Recognition of a Bacterial Mutarotase by a Nanobody

The starting design was a 117-residue nanobody directed at a bacterial mutarotase. All structures and outcomes here reflect a computer model's reading of the interface, and none was measured. Numbering is sequential along each chain and follows no antibody scheme.

Target: MDLDGIYDGLYNGSVRKISNSCYTIDDLINSPNDTRRGISLIFRPSSSVRKEISRFLDTLQQLDPNQYYYPESDMHVTILSIVSCYPEFNVASIHIPAYINLLQKAISDAKGFTLHFRGITASPSCVMIRGFPENNTLNDLRNNLRSIFKMSSLEHSIDKRYELQTAHSTVLRFRDRISDISRFLEILESYKDFYFGSCTVDSLEFVVNDWYLRKRNTEKLFSFSLPPGGDQLIE

Starting binder: QLQLVESGGGLVQAGGSMRLSCAASGFSSKSQMGWHRQAPGKQRELVAKIHKVITSVDDSVKGRFTISRDNTKNTVYLQMNSLKVEDTAVYYCAALRFTSNSAEEYWGQGTQVTVSS

Co-folded model of the target and the binder:
């Protein structure tokens, strides 16, 4: 199934559930007792893309102010969740240099690539921006990461819940009942194929993060640069 | 044939108004289109865009510029009000066409807007 098909399936299924009031409210998003932590490799969209996303979110927020709207500082694309967040995770108990060494090996052949942000999709609990990588670099990178960590003795939960196949950015989470479902869905439909822009993915962040990847609860452990793609030597 | 042709530029006093037009041959009325500008010595920047009925403008021109589309004429407009000297630039019409994994940008030739004090 191609990426358009995956995003469309998520969107259509979620719109059906939301229209029937069968969406999920996140009770933990405002909880001071949420101690879940994990480690991830992420990319942060450019300021121009984040501004376009924020304009979309402002439109929804004017209709429905009580949902959780991601600030620009927290917007991200998950390359891979290495350890899924859980309450007892303690970064002091892991050997960070060993993770960095494995990450460097898996990333070493990857080049920078273009990621297009075009349209939105949804789950029963959130709204997401659709990401489309221009080439196979992201897939190859993810496969290298999966192989290296699965062959290692390091703690990971890669692919234990599902195999990540998309390049999406979660930008809204349901925190309260949707006040006007019909108008909410109408706004989503009008943005379904709206172009938010593109980024060159040339820097990846290895982070300790909470479930929501809030900046204040996220610690950058290391940053990996990807050399330019498309600047090939003439054969 | 896909073609974008801008018109309506010229000289205008600060505080004045001007409307740019972009005739869009071969593009769907649903195509996302926009206006960009490039001032001397500066990078080209997005000014406004339109997708179906959704419009947005850059913060630097919010409240002063409006983008609109007339589908019967297949033409996109940029209405510029309360012009400032800082708005002096070459203005380009742009349109997007998508493949499954990429976006192709098409550009017009540009039209000069000069705002005198």
């Amino acid at each position: 199934m191609d990426l358009d098909g995956i995003y469309d399936g998520l969107y259509n299924g979620s719109v059906r559930k939301i229209s029937n009031s069968c969406y999920t409210i996140d009770d933990l998003i405002n909880s001071p007792n949420d101690t879940r932590r994990g480690i991830s490799l992420i990319f942060r969209p450019s300021s121009s893309v984040r501004k376009e996303i924020s304009r979309f979110l402002d439109t929804l927020q004017q209709l429905d102010p009580n949902q959780y709207y991601y600030p620009e500082s927290d917007m991200h694309v998950t390359i891979l969740s290495i350890v899924s967040c859980y309450p007892e995770f303690n970064v002091a108990s892991i050997h960070i240099p060993a993770y960095i060494n494995l990450l460097q090996k898996a990333i070493s052949d990857a080049k920078g690539f273009t990621l297009h942000f075009r349209g939105i999709t949804a789950s029963p609990s959130c709204v997401m921006i659709r990401g489309f990588p221009e080439n196979n670099t992201l897939n190859d990178l993810r496969n290298n990461l999966r192989s290296i960590f699965k062959m290692s003795s390091l703690e990971h939960s890669i692919d234990k819940r599902y195999e990540l196949q998309t390049a999406h950015s979660t930008v809204l989470r349901f925190r309260d009942r949707i006040s006007d479902i019909s108008r909410f869905l109408e706004i989503l439909e009008s943005y379904k194929d709206f172009y938010f822009g593109s980024c060159t993915v040339d820097s990846l962040e290895f982070v300790v993060n909470d479930w929501y990847l809030r900046k204040r609860n996220t610690e950058k452990l290391f940053s990996f640069s990807l050399p330019p793609g498309g600047d090939q030597l003439i054969e | 044939q896909l073609q974008l042709v801008e018109s309506g530029g010229g000289l205008v006093q600060a505080g004045g108004s001007m409307r740019l037009s972009c005739a869009a041959s071969g593009f769907s009325s649903k195509s996302q289109m926009g206006w960009h500008r490039q001032a001397p010595g500066k990078q080209r920047e997005l000014v406004a865009k339109i997708h179906k009925v959704i419009t947005s403008v850059d913060d630097s021109v919010k409240g002063r510029f409006t983008i609109s589309r007339d589908n019967t004429k297949n033409t996109v407009y940029l209405q510029m009000n309360s012009l400032k000297v800082e708005d002096t630039a070459v203005y380009y019409c742009a349109a997007l066409r998508f493949t499954s994994n990429s976006a192709e940008e098409y550009w017009g030739q540009g039209t000069q807007v000069t705002v005198s004090s």

The binder's CDR2 lay against target Ser190, Tyr191, Asp193 and Phe194, while CDR3 reached across target Tyr195 toward Arg118 and Glu134. In CDR1, Gln32 hydrogen-bonded to the backbone of target Tyr195. Binder Lys49, Lys52 and Asp59 formed salt bridges with target Glu52, Asp193 and Arg55, respectively. Each variant mutated the binder and was compared with the baseline, the best design up to that point.

1. H51S replaced a histidine that hydrogen-bonded to target Asp193 and lay against Phe194, and L96R a leucine resting on target Tyr195. The variant was predicted to bind far more loosely. Its position on the target was uncertain, but losing both a ring and a nonpolar contact may have undermined the fit.

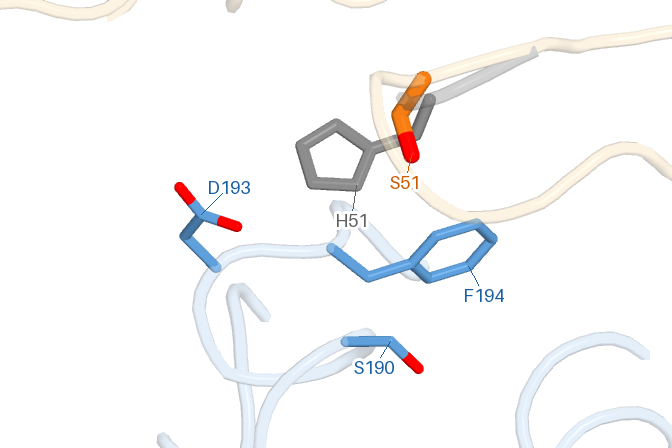
H51S laid onto the baseline pose, with the old side chain gray, the new one orange, and target Ser190, Asp193 and Phe194 blue. Here and below, any dashes link polar atoms that lie close in one sampled model; the text goes by what most predictions agree on, which may be fewer bonds.

2. K49Y replaced the lysine paired with target Glu52, and S102D a serine hydrogen-bonded to target Glu134. With these introduced, the computed affinity fell. No reliable pose emerged, although tyrosine cannot form the salt bridge and aspartate might repel Glu134.

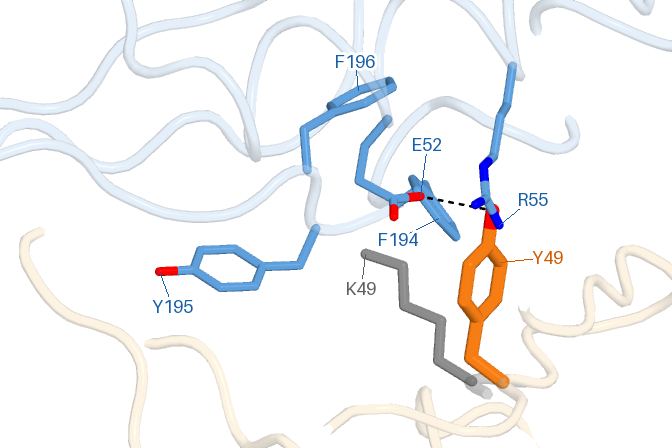
K49Y with target Glu52, Arg55, Phe194 and Tyr195.

3. H51T changed the histidine on target Asp193 and Phe194, while N101S shortened an asparagine touching target Glu134. The predicted consequence for complex formation was a large loss. The binder could not be placed with confidence, again hinting that a small hydroxyl side chain substituted poorly for the histidine ring.

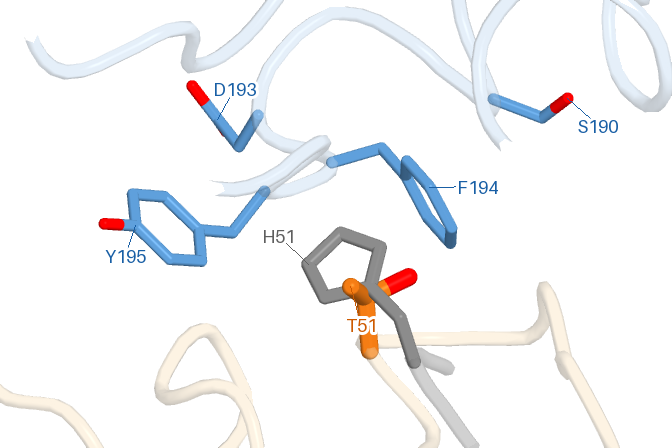
H51T with target Ser190, Asp193, Phe194 and Tyr195.

4. S56I replaced a CDR2 serine that grazed target Glu52 and Arg55, and S102R the serine bonded to target Glu134. With both in place, the binder was expected to bind better, and it became the baseline. Binder Ile56 packed against target Arg55 and Phe194, Arg102 against target Glu134, and Asn101 against target Phe132. The added nonpolar burial, a positive charge near the glutamate, or both may have outweighed lost hydrogen bonds to target Tyr195 and Arg118.

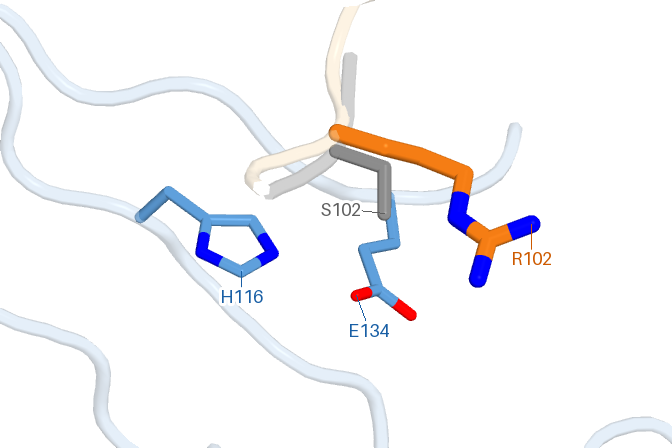
S102R with target His116 and Glu134.

5. I56Q replaced the new isoleucine on target Arg55 and Phe194, and A103W an alanine against target His116 and Tyr195. In short, the prediction was far worse. Binder Gln56 only brushed the surface, and although Trp103 reached target Arg118, binder Phe98 and Arg102 lost their packing with target Tyr195 and Glu134. Glutamine probably suited the nonpolar patch poorly, and tryptophan may have crowded its own loop.

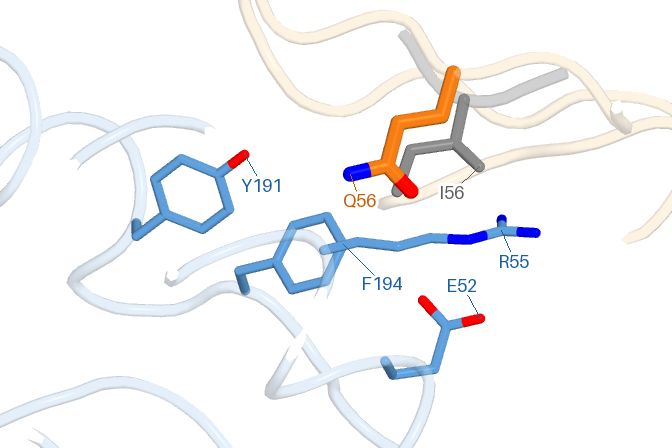
I56Q with target Glu52, Arg55, Tyr191 and Phe194.

6. L96N changed the leucine on target Tyr195, and N101E the asparagine on target Phe132. For modelled binding, the pair was detrimental. Both contacts persisted, and binder Glu101 hydrogen-bonded to the backbone of target Leu3, but it also approached target Asp2. Repulsion between these acids, or a polar amide against the tyrosine, could account for the decline.

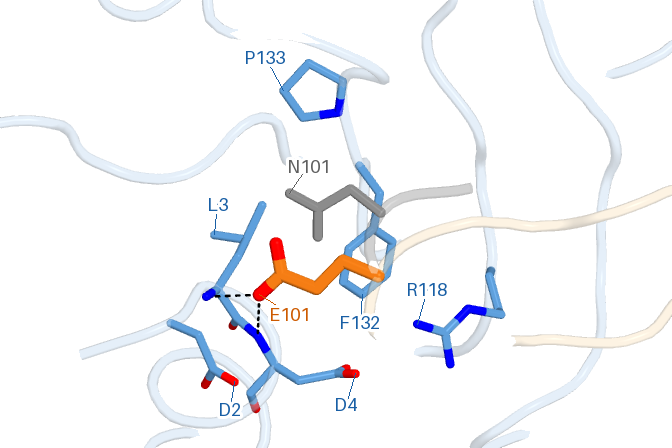
N101E with target Asp2, Leu3 and Phe132.

7. I56S reverted the isoleucine on target Arg55 and Phe194, and N101S shortened the asparagine on target Phe132. This variant was predicted to bind more loosely. Binder Ser56 made only glancing contact, while Ser101 shifted to target Glu134. A regained salt bridge from binder Asp59 to target Arg55 apparently did not repay the lost packing.

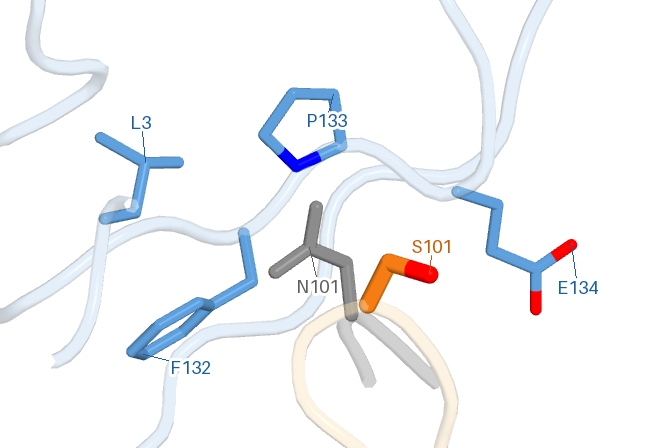
N101S with target Leu3, Phe132, Pro133 and Glu134.

8. I54L altered an isoleucine seated against target Ser190, Tyr191 and Phe194, and N101D the asparagine on target Phe132. With these introduced, the predicted affinity fell. Binder Leu54 lost target Ser190, Ile56 lost target Arg55, and Asp101 scarcely engaged the surface. Leucine's different branching may have spoiled the fit, and aspartate was probably a poor neighbor for target Glu134.

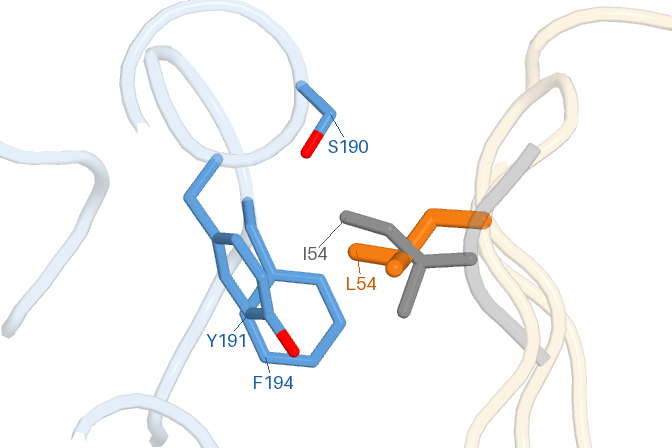
I54L with target Ser190, Tyr191 and Phe194.

9. L96T replaced the leucine on target Tyr195, and N101W the asparagine on target Phe132. The computed consequence for complex formation was a loss. Binder Thr96 still met the tyrosine, but Trp101 merely skimmed the target. Threonine likely buried less nonpolar surface, and the large indole offered little in return.

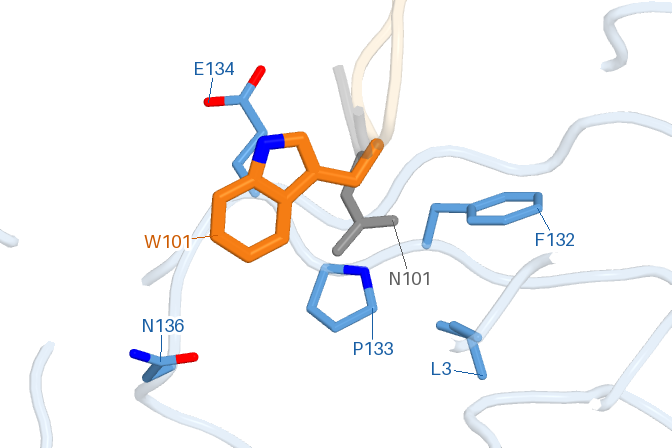
N101W with target Leu3, Phe132, Pro133 and Glu134.

10. H51Y exchanged the histidine on target Asp193 and Phe194, and F98D a phenylalanine against target Arg118 and Tyr195. With both in place, the binder was expected to bind worse. Binder Tyr51 reproduced the histidine's contacts, while Asp98 formed a salt bridge with target Arg118 but left Tyr195. This suggested that aromatic packing was worth more here than an ion pair, although the tyrosine substitution may also have carried a cost.

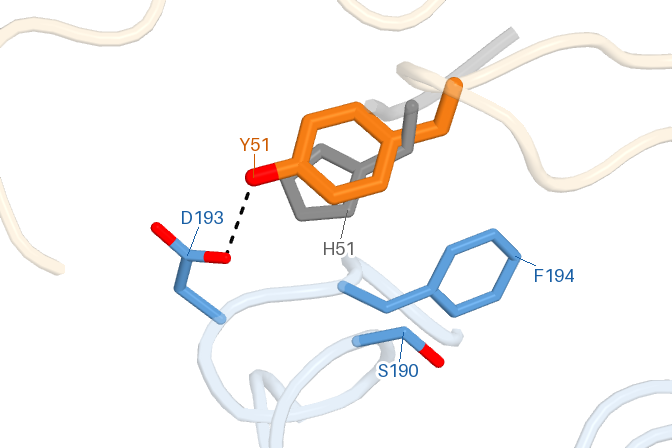
H51Y with target Ser190, Asp193 and Phe194.

11. I54F enlarged the isoleucine on target Ser190, Tyr191 and Phe194, and N101S trimmed the asparagine on target Phe132. Put briefly, the prediction was far worse. There was no dependable pose to explain it, though a rigid ring may not have fitted the isoleucine's seat.

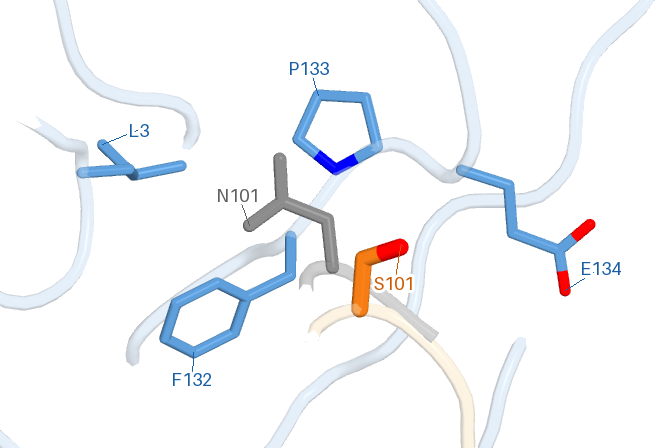
N101S with target Leu3, Phe132, Pro133 and Glu134.

12. F98W enlarged the phenylalanine on target Arg118 and Tyr195, and A103V the alanine on target His116 and Tyr195. For predicted binding, the pair was highly beneficial, and this variant became the baseline. Binder Trp98 left target Tyr195 to span His116, Arg118 and Phe132, while binder Val103 kept the alanine's partners. The broad indole probably suited this patch of rings and arginine, and valine may have filled the adjoining space, but their contributions could not be separated.

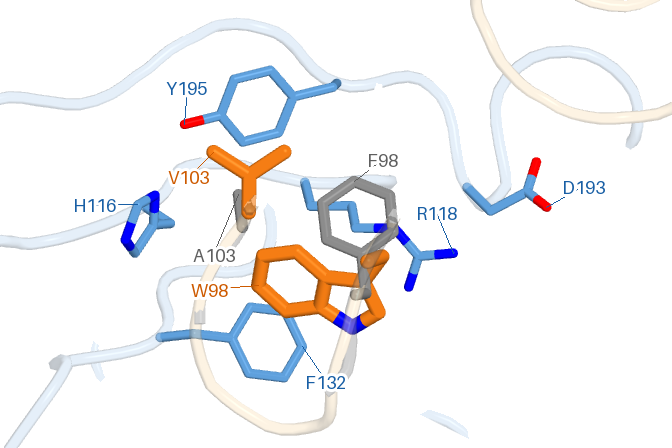
F98W and A103V with target His116, Arg118, Phe132 and Tyr195.

13. K49R replaced the lysine paired with target Glu52, and N101T an asparagine that now only grazed the target around Phe132. The variant was predicted to bind far more loosely. Binder Arg49 kept the salt bridge but came close to target Arg55, while binder Thr101 remained peripheral. Repulsion between the arginines was a likely cause.

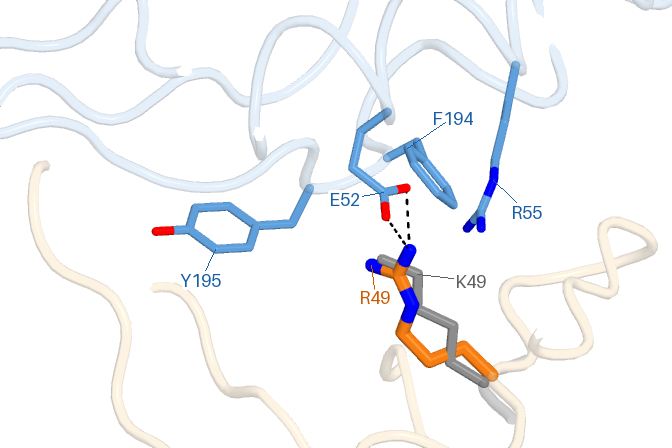
K49R with target Glu52, Arg55, Phe194 and Tyr195.

14. W98P replaced the tryptophan on target His116, Arg118 and Phe132, and V103P the valine on target His116 and Tyr195. With these introduced, the computed affinity fell steeply. Binder Pro98 made no lasting contact, Pro103 retained only target Tyr195, and Arg102 lost its packing with target Glu134. Besides removing the indole, the prolines probably distorted CDR3.

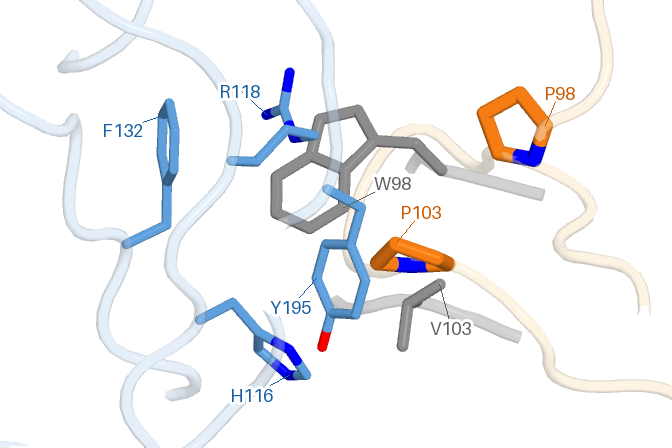
W98P and V103P with target His116, Arg118, Phe132 and Tyr195.

15. I54M changed the isoleucine on target Ser190, Tyr191 and Phe194, and R102H an arginine that by now formed a salt bridge with target Glu134. The modelled consequence for complex formation was a loss. Binder Met54 gave up target Ser190, and binder His102 touched the glutamate without the bridge. Either the unbranched chain or the largely neutral histidine could have been responsible.

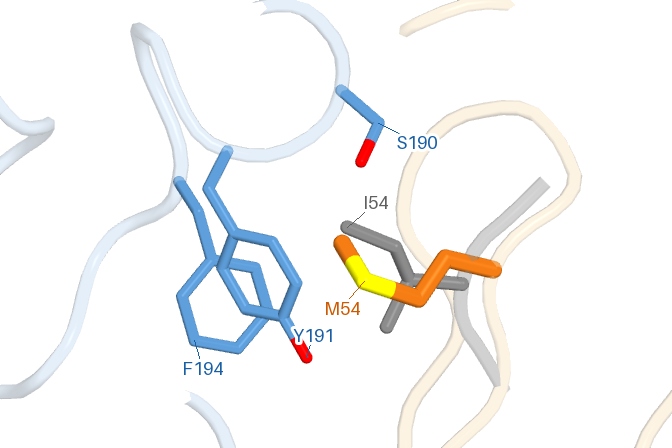
I54M with target Ser190, Tyr191 and Phe194.

16. Q32I replaced the glutamine that lay against target Phe194 and Tyr195 and bonded to the latter's backbone, and R102Y the arginine paired with target Glu134. With both in place, the binder was expected to bind far worse. Its placement was unresolved, but neither new side chain could supply the original polar interaction, which may explain the result.

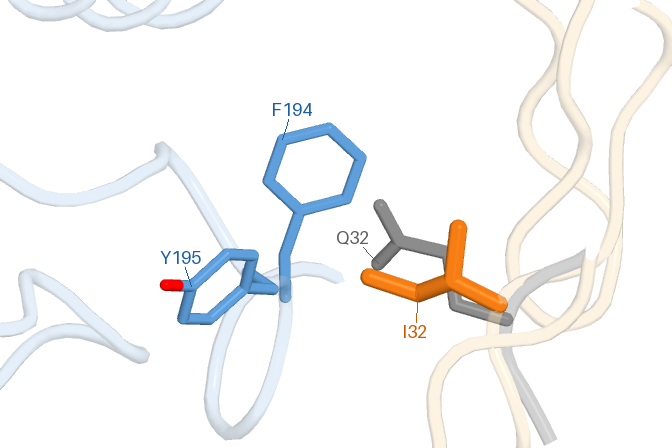
Q32I laid onto the baseline pose, with target Phe194 and Tyr195.

17. Q32L changed the same glutamine on target Phe194 and Tyr195, and I54W the isoleucine on target Ser190, Tyr191 and Phe194. In sum, the prediction was far worse. No trustworthy arrangement was found. Leucine's side chain cannot donate a hydrogen bond, and tryptophan may have been too bulky for its site.

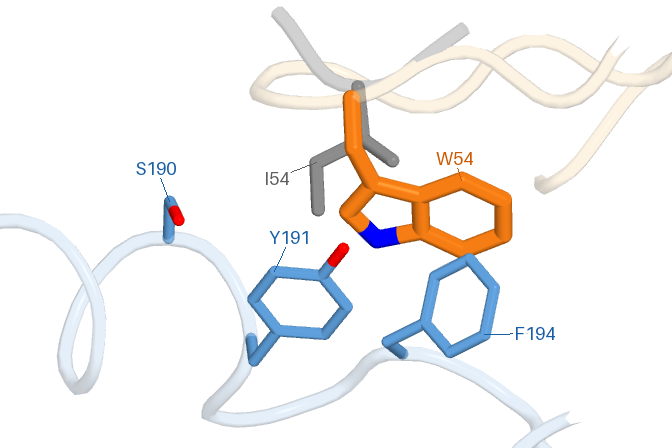
I54W laid onto the baseline pose, with target Ser190, Tyr191 and Phe194.

The best design was variant 12, which carried S56I, F98W, S102R and A103V. Its interface was modelled with confidence, and its predicted binding was far better than that of the starting design.

Final binder: QLQLVESGGGLVQAGGSMRLSCAASGFSSKSQMGWHRQAPGKQRELVAKIHKVITIVDDSVKGRFTISRDNTKNTVYLQMNSLKVEDTAVYYCAALRWTSNRVEEYWGQGTQVTVSS

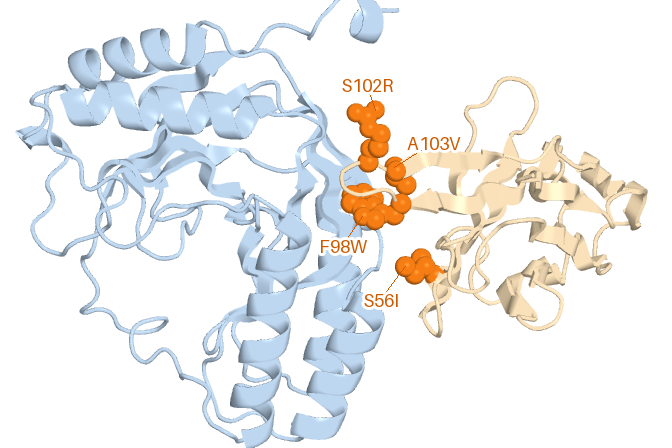
The final complex, with the target pale blue, the binder pale orange and the mutated side chains as orange spheres.

Because the mutations came in pairs, preferences at single positions remained inferences. The predictions favored nonpolar cover around target Phe194 and Tyr195, supplied by binder Ile54, Ile56, Leu96 and a compact Val103, together with a broad aromatic at binder position 98 against target His116, Arg118 and Phe132. They also favored matched polar partners: binder Gln32 for the backbone of target Tyr195, His51 for target Asp193, Lys49 for target Glu52, and Arg102 for target Glu134. Binder Lys52 also paired with target Asp193 but was never varied.

On the binder, the predictions argued against small residues at 51, aromatic or differently shaped aliphatic chains at 54, polar residues at 56 and 96, nonpolar residues at 32, and prolines at 98 and 103. They likewise disfavored arginine at 49 and acidic side chains at 98, 101 and 102, even where these made a new hydrogen bond or salt bridge.